# Tuning an antibody Fv against LeuO

The target is the HTH-type transcriptional regulator LeuO from Pseudomonadota: MKSLQTLDLNLLKAFSVLMDERNVSKAAERLAITQPAMSGVLTRLRDSFDDPLFVQVQRGVVPTNQALELAPQVKKC

The starting Fv, with heavy (HC) and light (LC) chains each numbered sequentially: VH: QVQLVQSGAEVKKPGASVKVSCKASGYTFTDNSINWVRQAPGQGLEWMGEIIPYYGTAYYDEKFQGRVTMTRDTSISTAYMELSRLRSDDTAVYYCARPDDWDDDGFAYWGQGTTVTVSS VL: DIQMTQSPSFLSASVGDRVTITCRASQSISNELAWYQQKPEKAPKRLIYKASTLQSGVPSRFSGSGSGTEFTLTISSLQPEDFATYYCQQLHSYPLTFGQGTKLEIK

Predicted structure:
């Protein structure tokens, strides 16, 4: 698992926006990127943390325990 | 290559319980919810509930009034739906289903269905 | 609970016809609606999601429209393989209710 210090800041911003929105489409809109691009960002985040970070339900996404623990650290960046 | 493979047909008597399994493959089981839908003979589709395998938590349609329990075993990528105190009007095909990744509404992937017959 | 009402319940049509099926929600569901096709003894197949987005691999003769409370599924030129039962489903709030279905048969 990579430390926060070695991750692309654009990935960390996308993570924080998705924590706020809990919805991939809304997060993509807020970041001004396409939804396929947002899905690609999430794939890179998952590889970086070796964790799903967000699980899909019909009403959007639910963060994993690791995502909940990570969120305050990411906001300090 | 997403697949949902369900357990075989069941014949039960009124008052018994049935537990249907749904084995997932082709994706990471804990990334997506699993939904259960049933269809009585000659009738429409009826949503029963949704389980979140990562947490093991579920939300049920109130009409099943504490008769349904949805569980999973993450070690074998399998979801379960148990319906208790069976009645003859519980005779139906039971499906598991899940959405596609990220931005889809509804269920892109379905199991083959499990026929449950409740008869005296 | 949000009630979904389909019309007609039964439809008889010929190959080549334009067919329209309507789904009405008891309250606004924005665009959070899916359409399914089901053939006998098979699981449903999703055709349309978010009211108007065509599932990959579904023929372009299928289209969806609507928002709020009224939605339509249109088949522009009916083919022999399109005779099936069609369902709408709202994904706006739990429980995730289906319409009662529309059976489409050959005339």
């Amino acid at each position: 698992m990579k430390s926060l210090q070695t991750l692309d800041l654009n990935l960390l911003k996308a993570f924080s926006v998705l924590m706020d929105e809990r919805n991939v489409s809304k997060a993509a809109e807020r970041l001004a990127i396409t939804q396929p691009a947002m899905s690609g960002v999430l794939t890179r985040l998952r590889d970086s943390f070796d964790d799903p970070l967000f699980v899909q339900v019909q009403r959007g996404v639910v963060p994993t325990n690791q995502a909940l623990e990570l969120a305050p650290q990411v906001k300090k960046c | 290559q997403v697949q949902l493979v369900q357990s075989g047909a069941e014949v039960k008597k009124p008052g018994a319980s049935v537990k249907v399994s749904c084995k997932a493959s082709g994706y990471t089981f804990t990334d997506n919810s699993i939904n259960w839908v049933r269809q009585a003979p000659g009738q429409g589709l009826e949503w029963m509930g949704e389980i979140i395998p990562y947490y093991g938590t579920a939300y049920y349609d109130e009409k099943f009034q504490g008769r349904v329990t949805m569980t999973r075993d993450t070690s074998i990528s399998t979801a379960y739906m148990e319906l208790s105190r069976l009645r003859s009007d519980d005779t139906a095909v039971y499906y598991c289903a899940r959405p596609d990744d990220w931005d889809d509404d509804g269920f892109a992937y379905w199991g083959q269905g499990t026929t449950v017959t409740v008869s005296s | 609970d949000i009630q979904m009402t389909q019309s007609p319940s039964f439809l008889s049509a010929s190959v080549g016809d334009r067919v329209t099926i309507t789904c009405r929600a008891s309250q606004s569901i924005s665009n959070e609606l899916a359409w399914y096709q089901q053939k006998p003894e098979k699981a449903p197949k999703r055709l349309i999601y978010k009211a108007s987005t065509l599932q990959s691999g579904v023929p372009s003769r299928f289209s969806g429209s609507g928002s709020g409370t009224e939605f339509t599924l249109t088949i522009s030129s009916l083919q022999p393989e399109d005779f099936a039962t069609y369902y709408c489903q709202q994904l706006h709030s739990y429980p995730l209710t289906f319409g009662q279905g529309t059976k489409l048969e050959i005339k």

All structures and binding outcomes here are computational estimates, and none has been measured.

## Round 1: HC P99L + HC D101Y

HC P99 and HC D101 both graze target Q56, and the proline also brushes Q58. With the mutations, predicted affinity falls. No reliable pose emerges to explain why, and the starting design stays.

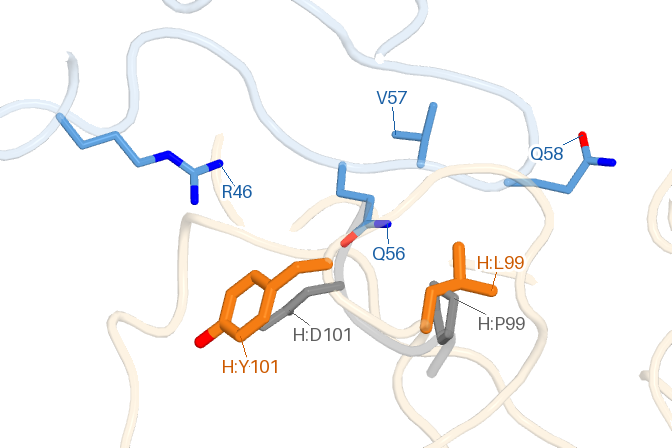
HC P99L + HC D101Y near target R46 and Q56 to Q58, with old side chains gray, new ones orange and target residues blue. The close-ups each come from a single predicted structure, whose polar contacts are dashed; the text follows the consensus of the predictions, so the two can differ.

## Round 2: HC N32F + LC L91N

HC N32 has only marginal contact with target Q56, while LC L91 rests against target Q58. Computed binding goes up, and both mutations are kept. HC F32 packs against Q56, and LC N91 hydrogen-bonds to Q58 and, through its own backbone, to target R59. An amide plausibly suits this polar loop better than leucine, though either mutation could be responsible.

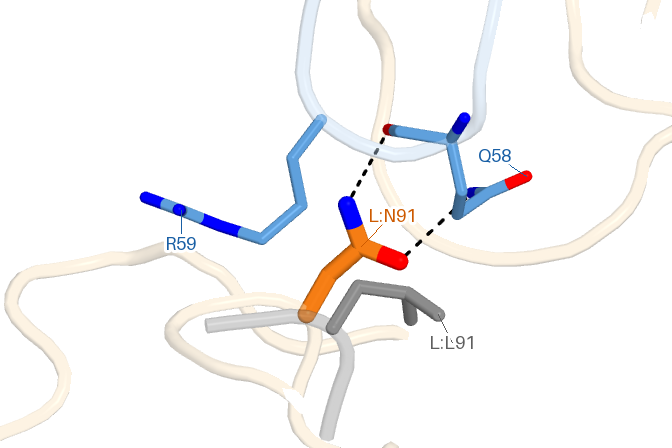
LC L91N beside target Q58 and R59.

## Round 3: HC F107M + LC H92G

HC F107 lies against target Q58, and the LC H92 backbone hydrogen-bonds to target R59. The pair is predicted to boost binding and carries forward. Glycine preserves the backbone bond. Methionine only skims Q58, but HC N35 and HC E50 now pack there, suggesting that less bulk lets the target loop settle in.

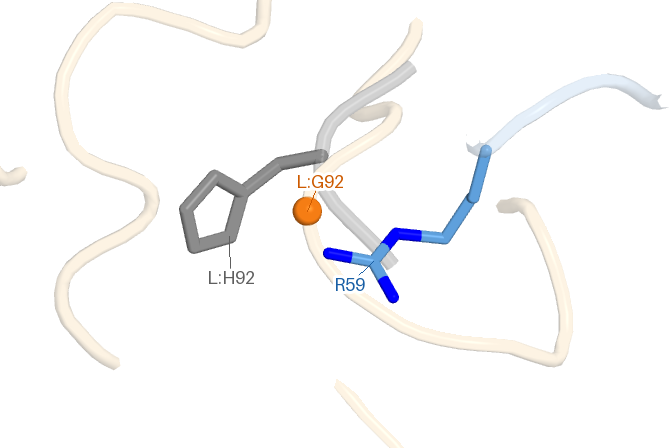
LC H92G beside target R59.

## Round 4: HC D31P + LC Y94F

HC D31 forms a salt bridge with target R46 and a backbone hydrogen bond with Q56. LC Y94 packs against target R59 and bonds to its backbone. Predicted affinity falls sharply, so both mutations are dropped. Proline keeps the Q56 bond, but nearby HC S33 loses its own, perhaps through loop distortion. The salt bridge disappears, and phenylalanine, lacking a hydroxyl, gives up the R59 contacts.

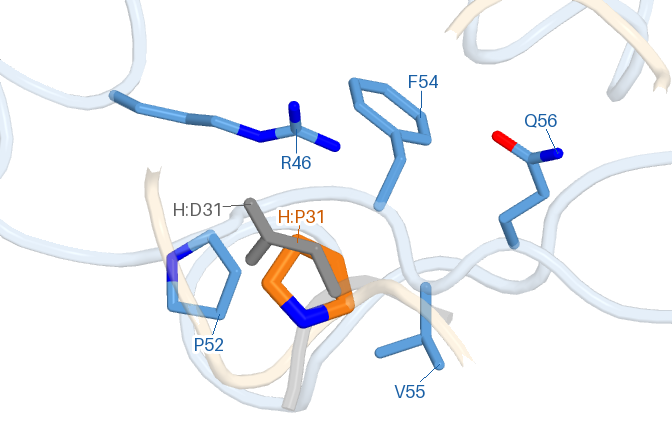
HC D31P with target R46, P52 and Q56.

## Round 5: HC N35Y + HC M107N

HC N35 packs against target Q58, which HC M107 only brushes. Computed binding is essentially unchanged, and the round 3 design stays. Tyrosine still meets Q58, while asparagine makes no lasting contact. Q58 gains a hydrogen bond from HC W47 and loses one from HC G106, changes that may offset each other.

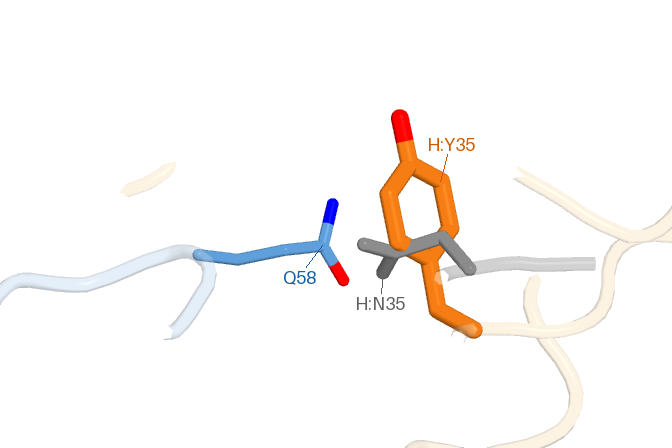
HC N35Y beside target Q58.

## Round 6: HC Y55H + LC L96S

HC Y55 leans on target V62 and hydrogen-bonds to the backbone of P63 and N65. LC L96 flanks target Q58. Computed binding goes down steeply, and neither mutation is kept. Both replacements make only glancing contact, probably because they are too short to reach these partners fully.

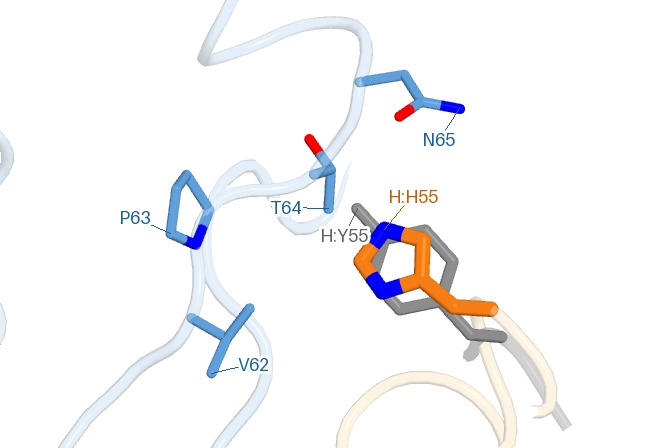
HC Y55H along target V62 to N65.

## Round 7: HC S33G + HC E50I

HC S33 pairs backbones with target Q56, HC E50 hydrogen-bonds to the target Q58 backbone, and both touch V57 in between. The mutations are predicted to diminish binding greatly and are discarded. The pose is uncertain, but isoleucine cannot supply glutamate's hydrogen bond, and glycine may loosen the backbone pairing.

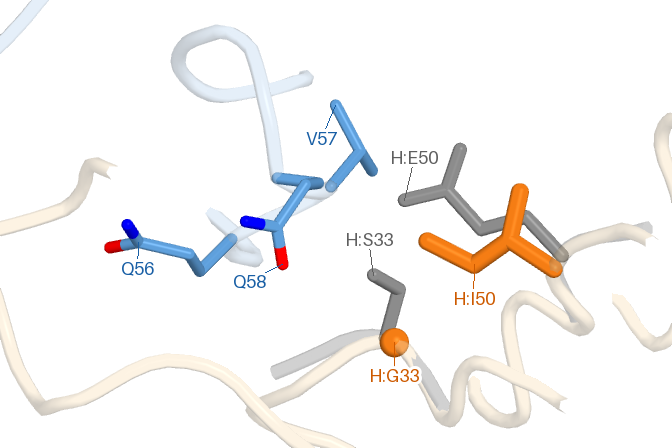
HC S33G + HC E50I with target Q56, V57 and Q58.

## Round 8: LC N91L + LC Y94H

LC N91 hydrogen-bonds to target Q58 and R59, and LC Y94 also holds R59. Against the best design so far, predicted affinity falls by a wide margin, so the pair is rejected. Leucine offers Q58 only packing, and histidine scarcely reaches R59. Losing polar bonds to this loop is the likely cost.

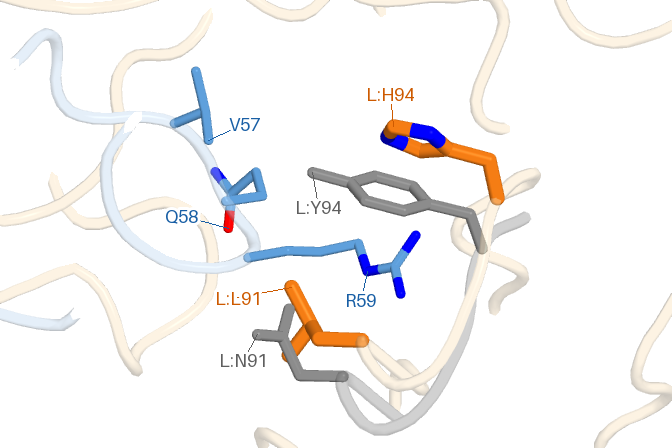
LC N91L + LC Y94H with target V57, Q58 and R59.

## Round 9: HC D104L + LC G92Y

HC D104 grazes target S25, and LC G92 bonds through its backbone to target R59. Computed binding goes down, and the mutations are set aside. Leucine remains peripheral and tyrosine retains the bond. HC N35 loses its packing against target Q58, but the contacts otherwise explain little.

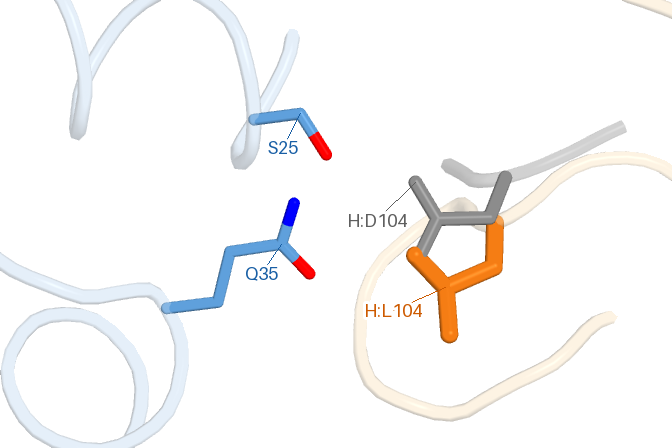
HC D104L near target S25 and Q35.

## Round 10: HC T30W + HC G106R

HC T30 lightly touches target P52 and V55, while the HC G106 backbone hydrogen-bonds to target Q58. Predicted affinity falls, and neither mutation is retained. Tryptophan gains no firmer contact despite its size. Arginine loses the Q58 bond, possibly because that backbone geometry favors glycine.

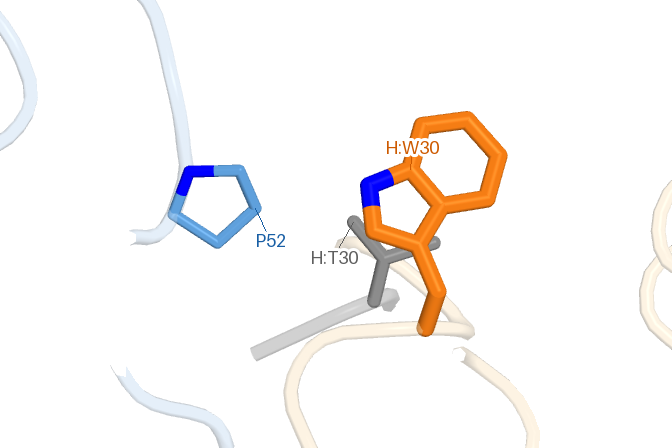
HC T30W near target P52.

## Round 11: HC E50R + LC N91G

HC E50 and LC N91 both hydrogen-bond to the backbone of target Q58. Replacing them is predicted to diminish binding severely, so both stay as they were. No dependable pose results. A long, oppositely charged arginine may fit poorly here, and glycine removes the light chain's amide.

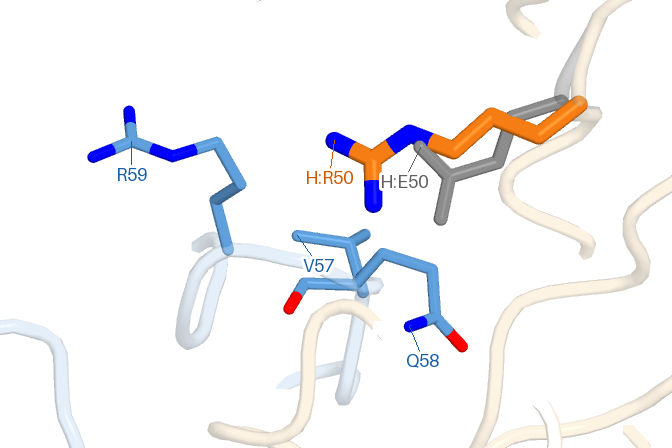
HC E50R, laid onto the earlier design's pose, with target V57, Q58 and R59.

## Round 12: HC D103E + HC G106T

HC D103 skims target S25 and Q56, and HC G106 makes its backbone bond to target Q58. Computed binding goes far down, and the pair is dropped. The complex cannot be modelled confidently, but branched threonine might disturb a loop shape that glycine allows.

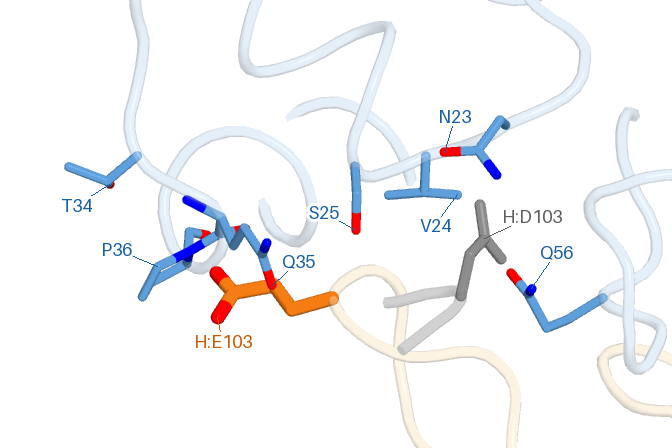
HC D103E, laid onto the earlier design's pose, near target N23 to S25, Q35 and Q56.

## Round 13: HC Y54F + LC L96N

HC Y54 covers target P52, V55 and T64, while LC L96 sits against target Q58. Predicted affinity falls markedly, and the mutations are discarded. Asparagine adds a hydrogen bond to Q58, but phenylalanine loses V55, and neighboring HC Y55 loses its bond to target P63. These losses may outweigh the new bonds.

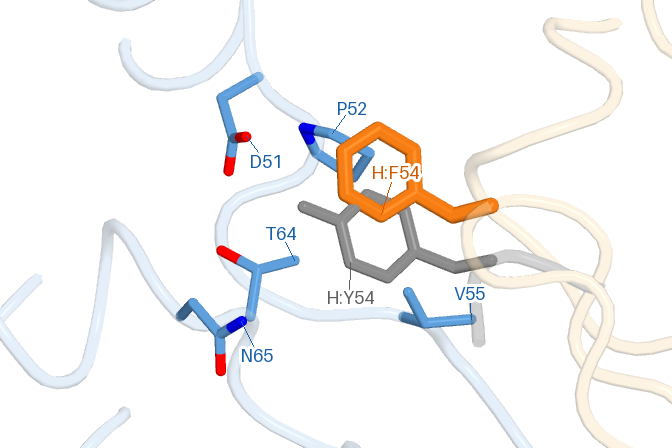
HC Y54F among target P52, V55 and T64.

## Round 14: HC W102L + HC G106D

HC W102 packs against target Q35 and bonds through its backbone to S25, while HC G106 engages target Q58. The pair is predicted to diminish binding strongly and is rejected. With no trustworthy pose, losing the broad indole ring and losing glycine's flexibility are both plausible causes.

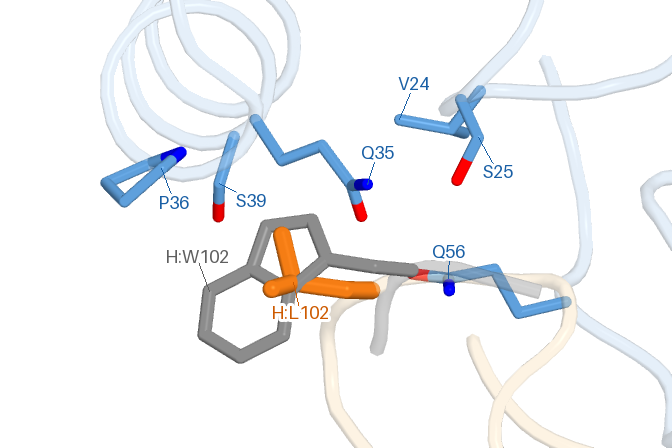
HC W102L near target V24, S25, Q35 and S39.

## Round 15: HC P53L + HC D100G

HC P53 has no lasting target contact, and HC D100 only grazes target Q56. Predicted affinity rises, making this the best design so far. Neither new residue adds contact. Instead, HC N35 gains a hydrogen bond to target Q58, and HC W102 trades packing against target Q35 for a backbone bond to it and contact with L42. The benefit therefore seems indirect, perhaps from altered loop shape.

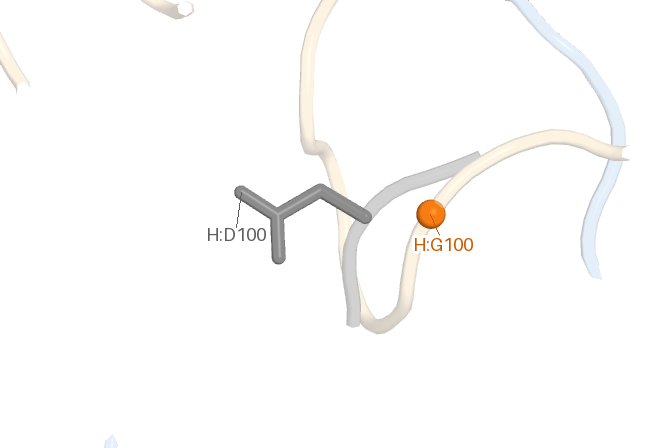
HC D100G, with no target residue close enough to draw.

## Round 16: HC D31E + HC F32L

HC D31 pairs backbones with target Q56, and HC F32 packs against the same residue. Computed binding holds about level, so the round 15 design stays. Both contacts survive, and glutamate adds a salt bridge to target R46 and packing against P52. Contacts lost between HC D103 and target N23 and V24 may cancel the gain.

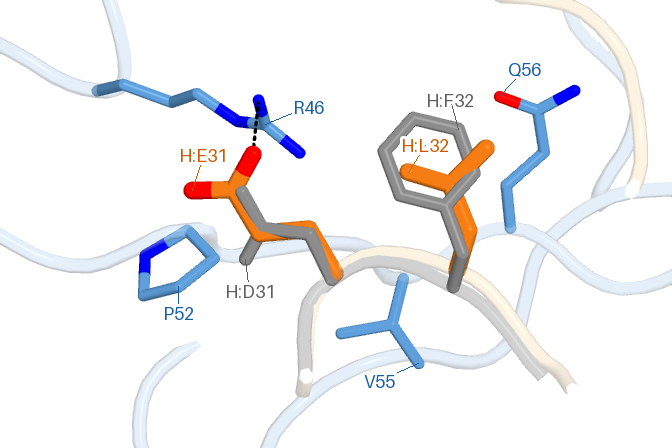
HC D31E + HC F32L with target R46, P52, V55 and Q56.

## Round 17: HC G100D + HC M107F

HC G100 brushes target Q56, and HC M107 brushes target Q58. When both revert to their starting residues, predicted affinity falls steeply, and the reversions are dropped. Phenylalanine packs against Q58 again, while HC N35 and HC E50 lose contacts there. This mirrors round 3 and suggests crowding, although the aspartate may also contribute.

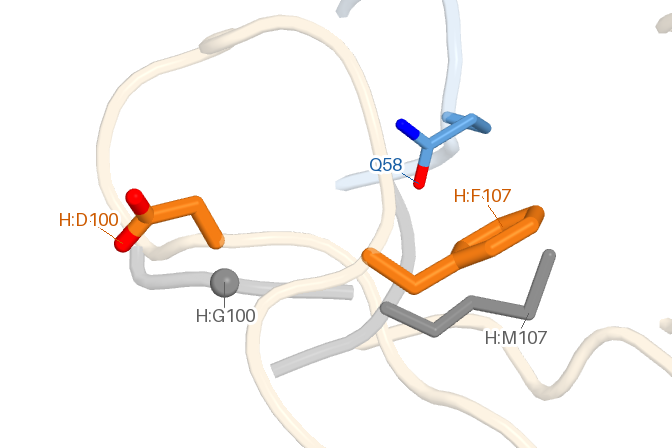
HC G100D + HC M107F with target Q58.

## Round 18: HC E50F + HC P99T

HC E50 packs against target V57 and Q58 and bonds to the Q58 backbone. HC P99 now lies along target Q56 to Q58. Computed binding goes down heavily, and neither mutation is kept. No reliable pose emerges, but phenylalanine cannot replace the hydrogen bond, and threonine may sacrifice proline's rigid packing surface.

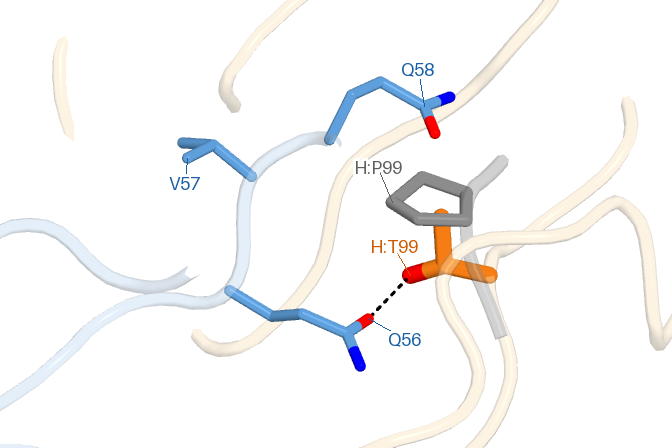
HC P99T beside target Q56, V57 and Q58.

## The final design

The best design overall comes from round 15, with predicted binding far above the start. It carries HC N32F + HC P53L + HC D100G + HC F107M + LC L91N + LC H92G.

Its sequence: VH: QVQLVQSGAEVKKPGASVKVSCKASGYTFTDFSINWVRQAPGQGLEWMGEIILYYGTAYYDEKFQGRVTMTRDTSISTAYMELSRLRSDDTAVYYCARPGDWDDDGMAYWGQGTTVTVSS VL: DIQMTQSPSFLSASVGDRVTITCRASQSISNELAWYQQKPEKAPKRLIYKASTLQSGVPSRFSGSGSGTEFTLTISSLQPEDFATYYCQQNGSYPLTFGQGTKLEIK

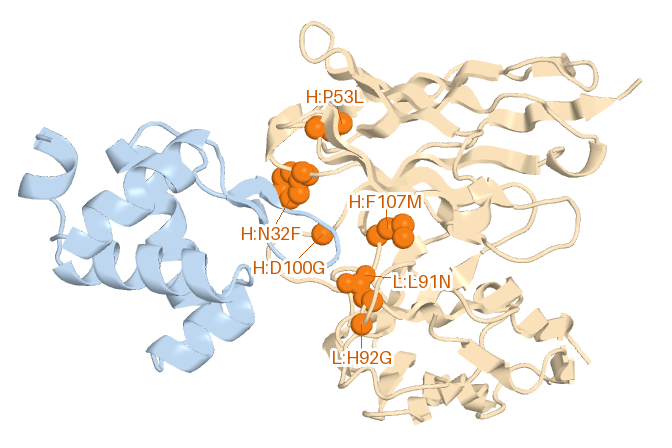
The final complex, with the target pale blue, the binder pale orange and side chains that differ from the start as orange spheres.

## What LeuO wants from a binder

The predictions favor a binder that surrounds target Q56 to R59 with hydrogen bonds and close packing. Because mutations come in pairs, preferences at single positions remain inferences.

The backbones of HC D31 and HC S33 hold target Q56. Around Q58, the favored arrangement has polar side chains at HC E50 and LC N91, nonpolar packing from HC P99 and LC L96, and a flexible HC G106. Target R59 meets LC Y94, the LC G92 backbone and acidic LC E32.

Large aromatic residues are favored on the flanks: HC Y54 and HC Y55 over target V55 and V62 to T64, and HC W102 against the helical residues V24, S39, L42 and R46. The predictions also lean toward glycine at HC 100 and LC 92, and something slimmer than phenylalanine at HC 107.

They disfavor hydrophobic or positive residues at HC 50, replacing HC P99 or HC G106, and trimming the interface tyrosines to phenylalanine or histidine. An added hydrogen bond or salt bridge need not raise predicted affinity when other contacts give way.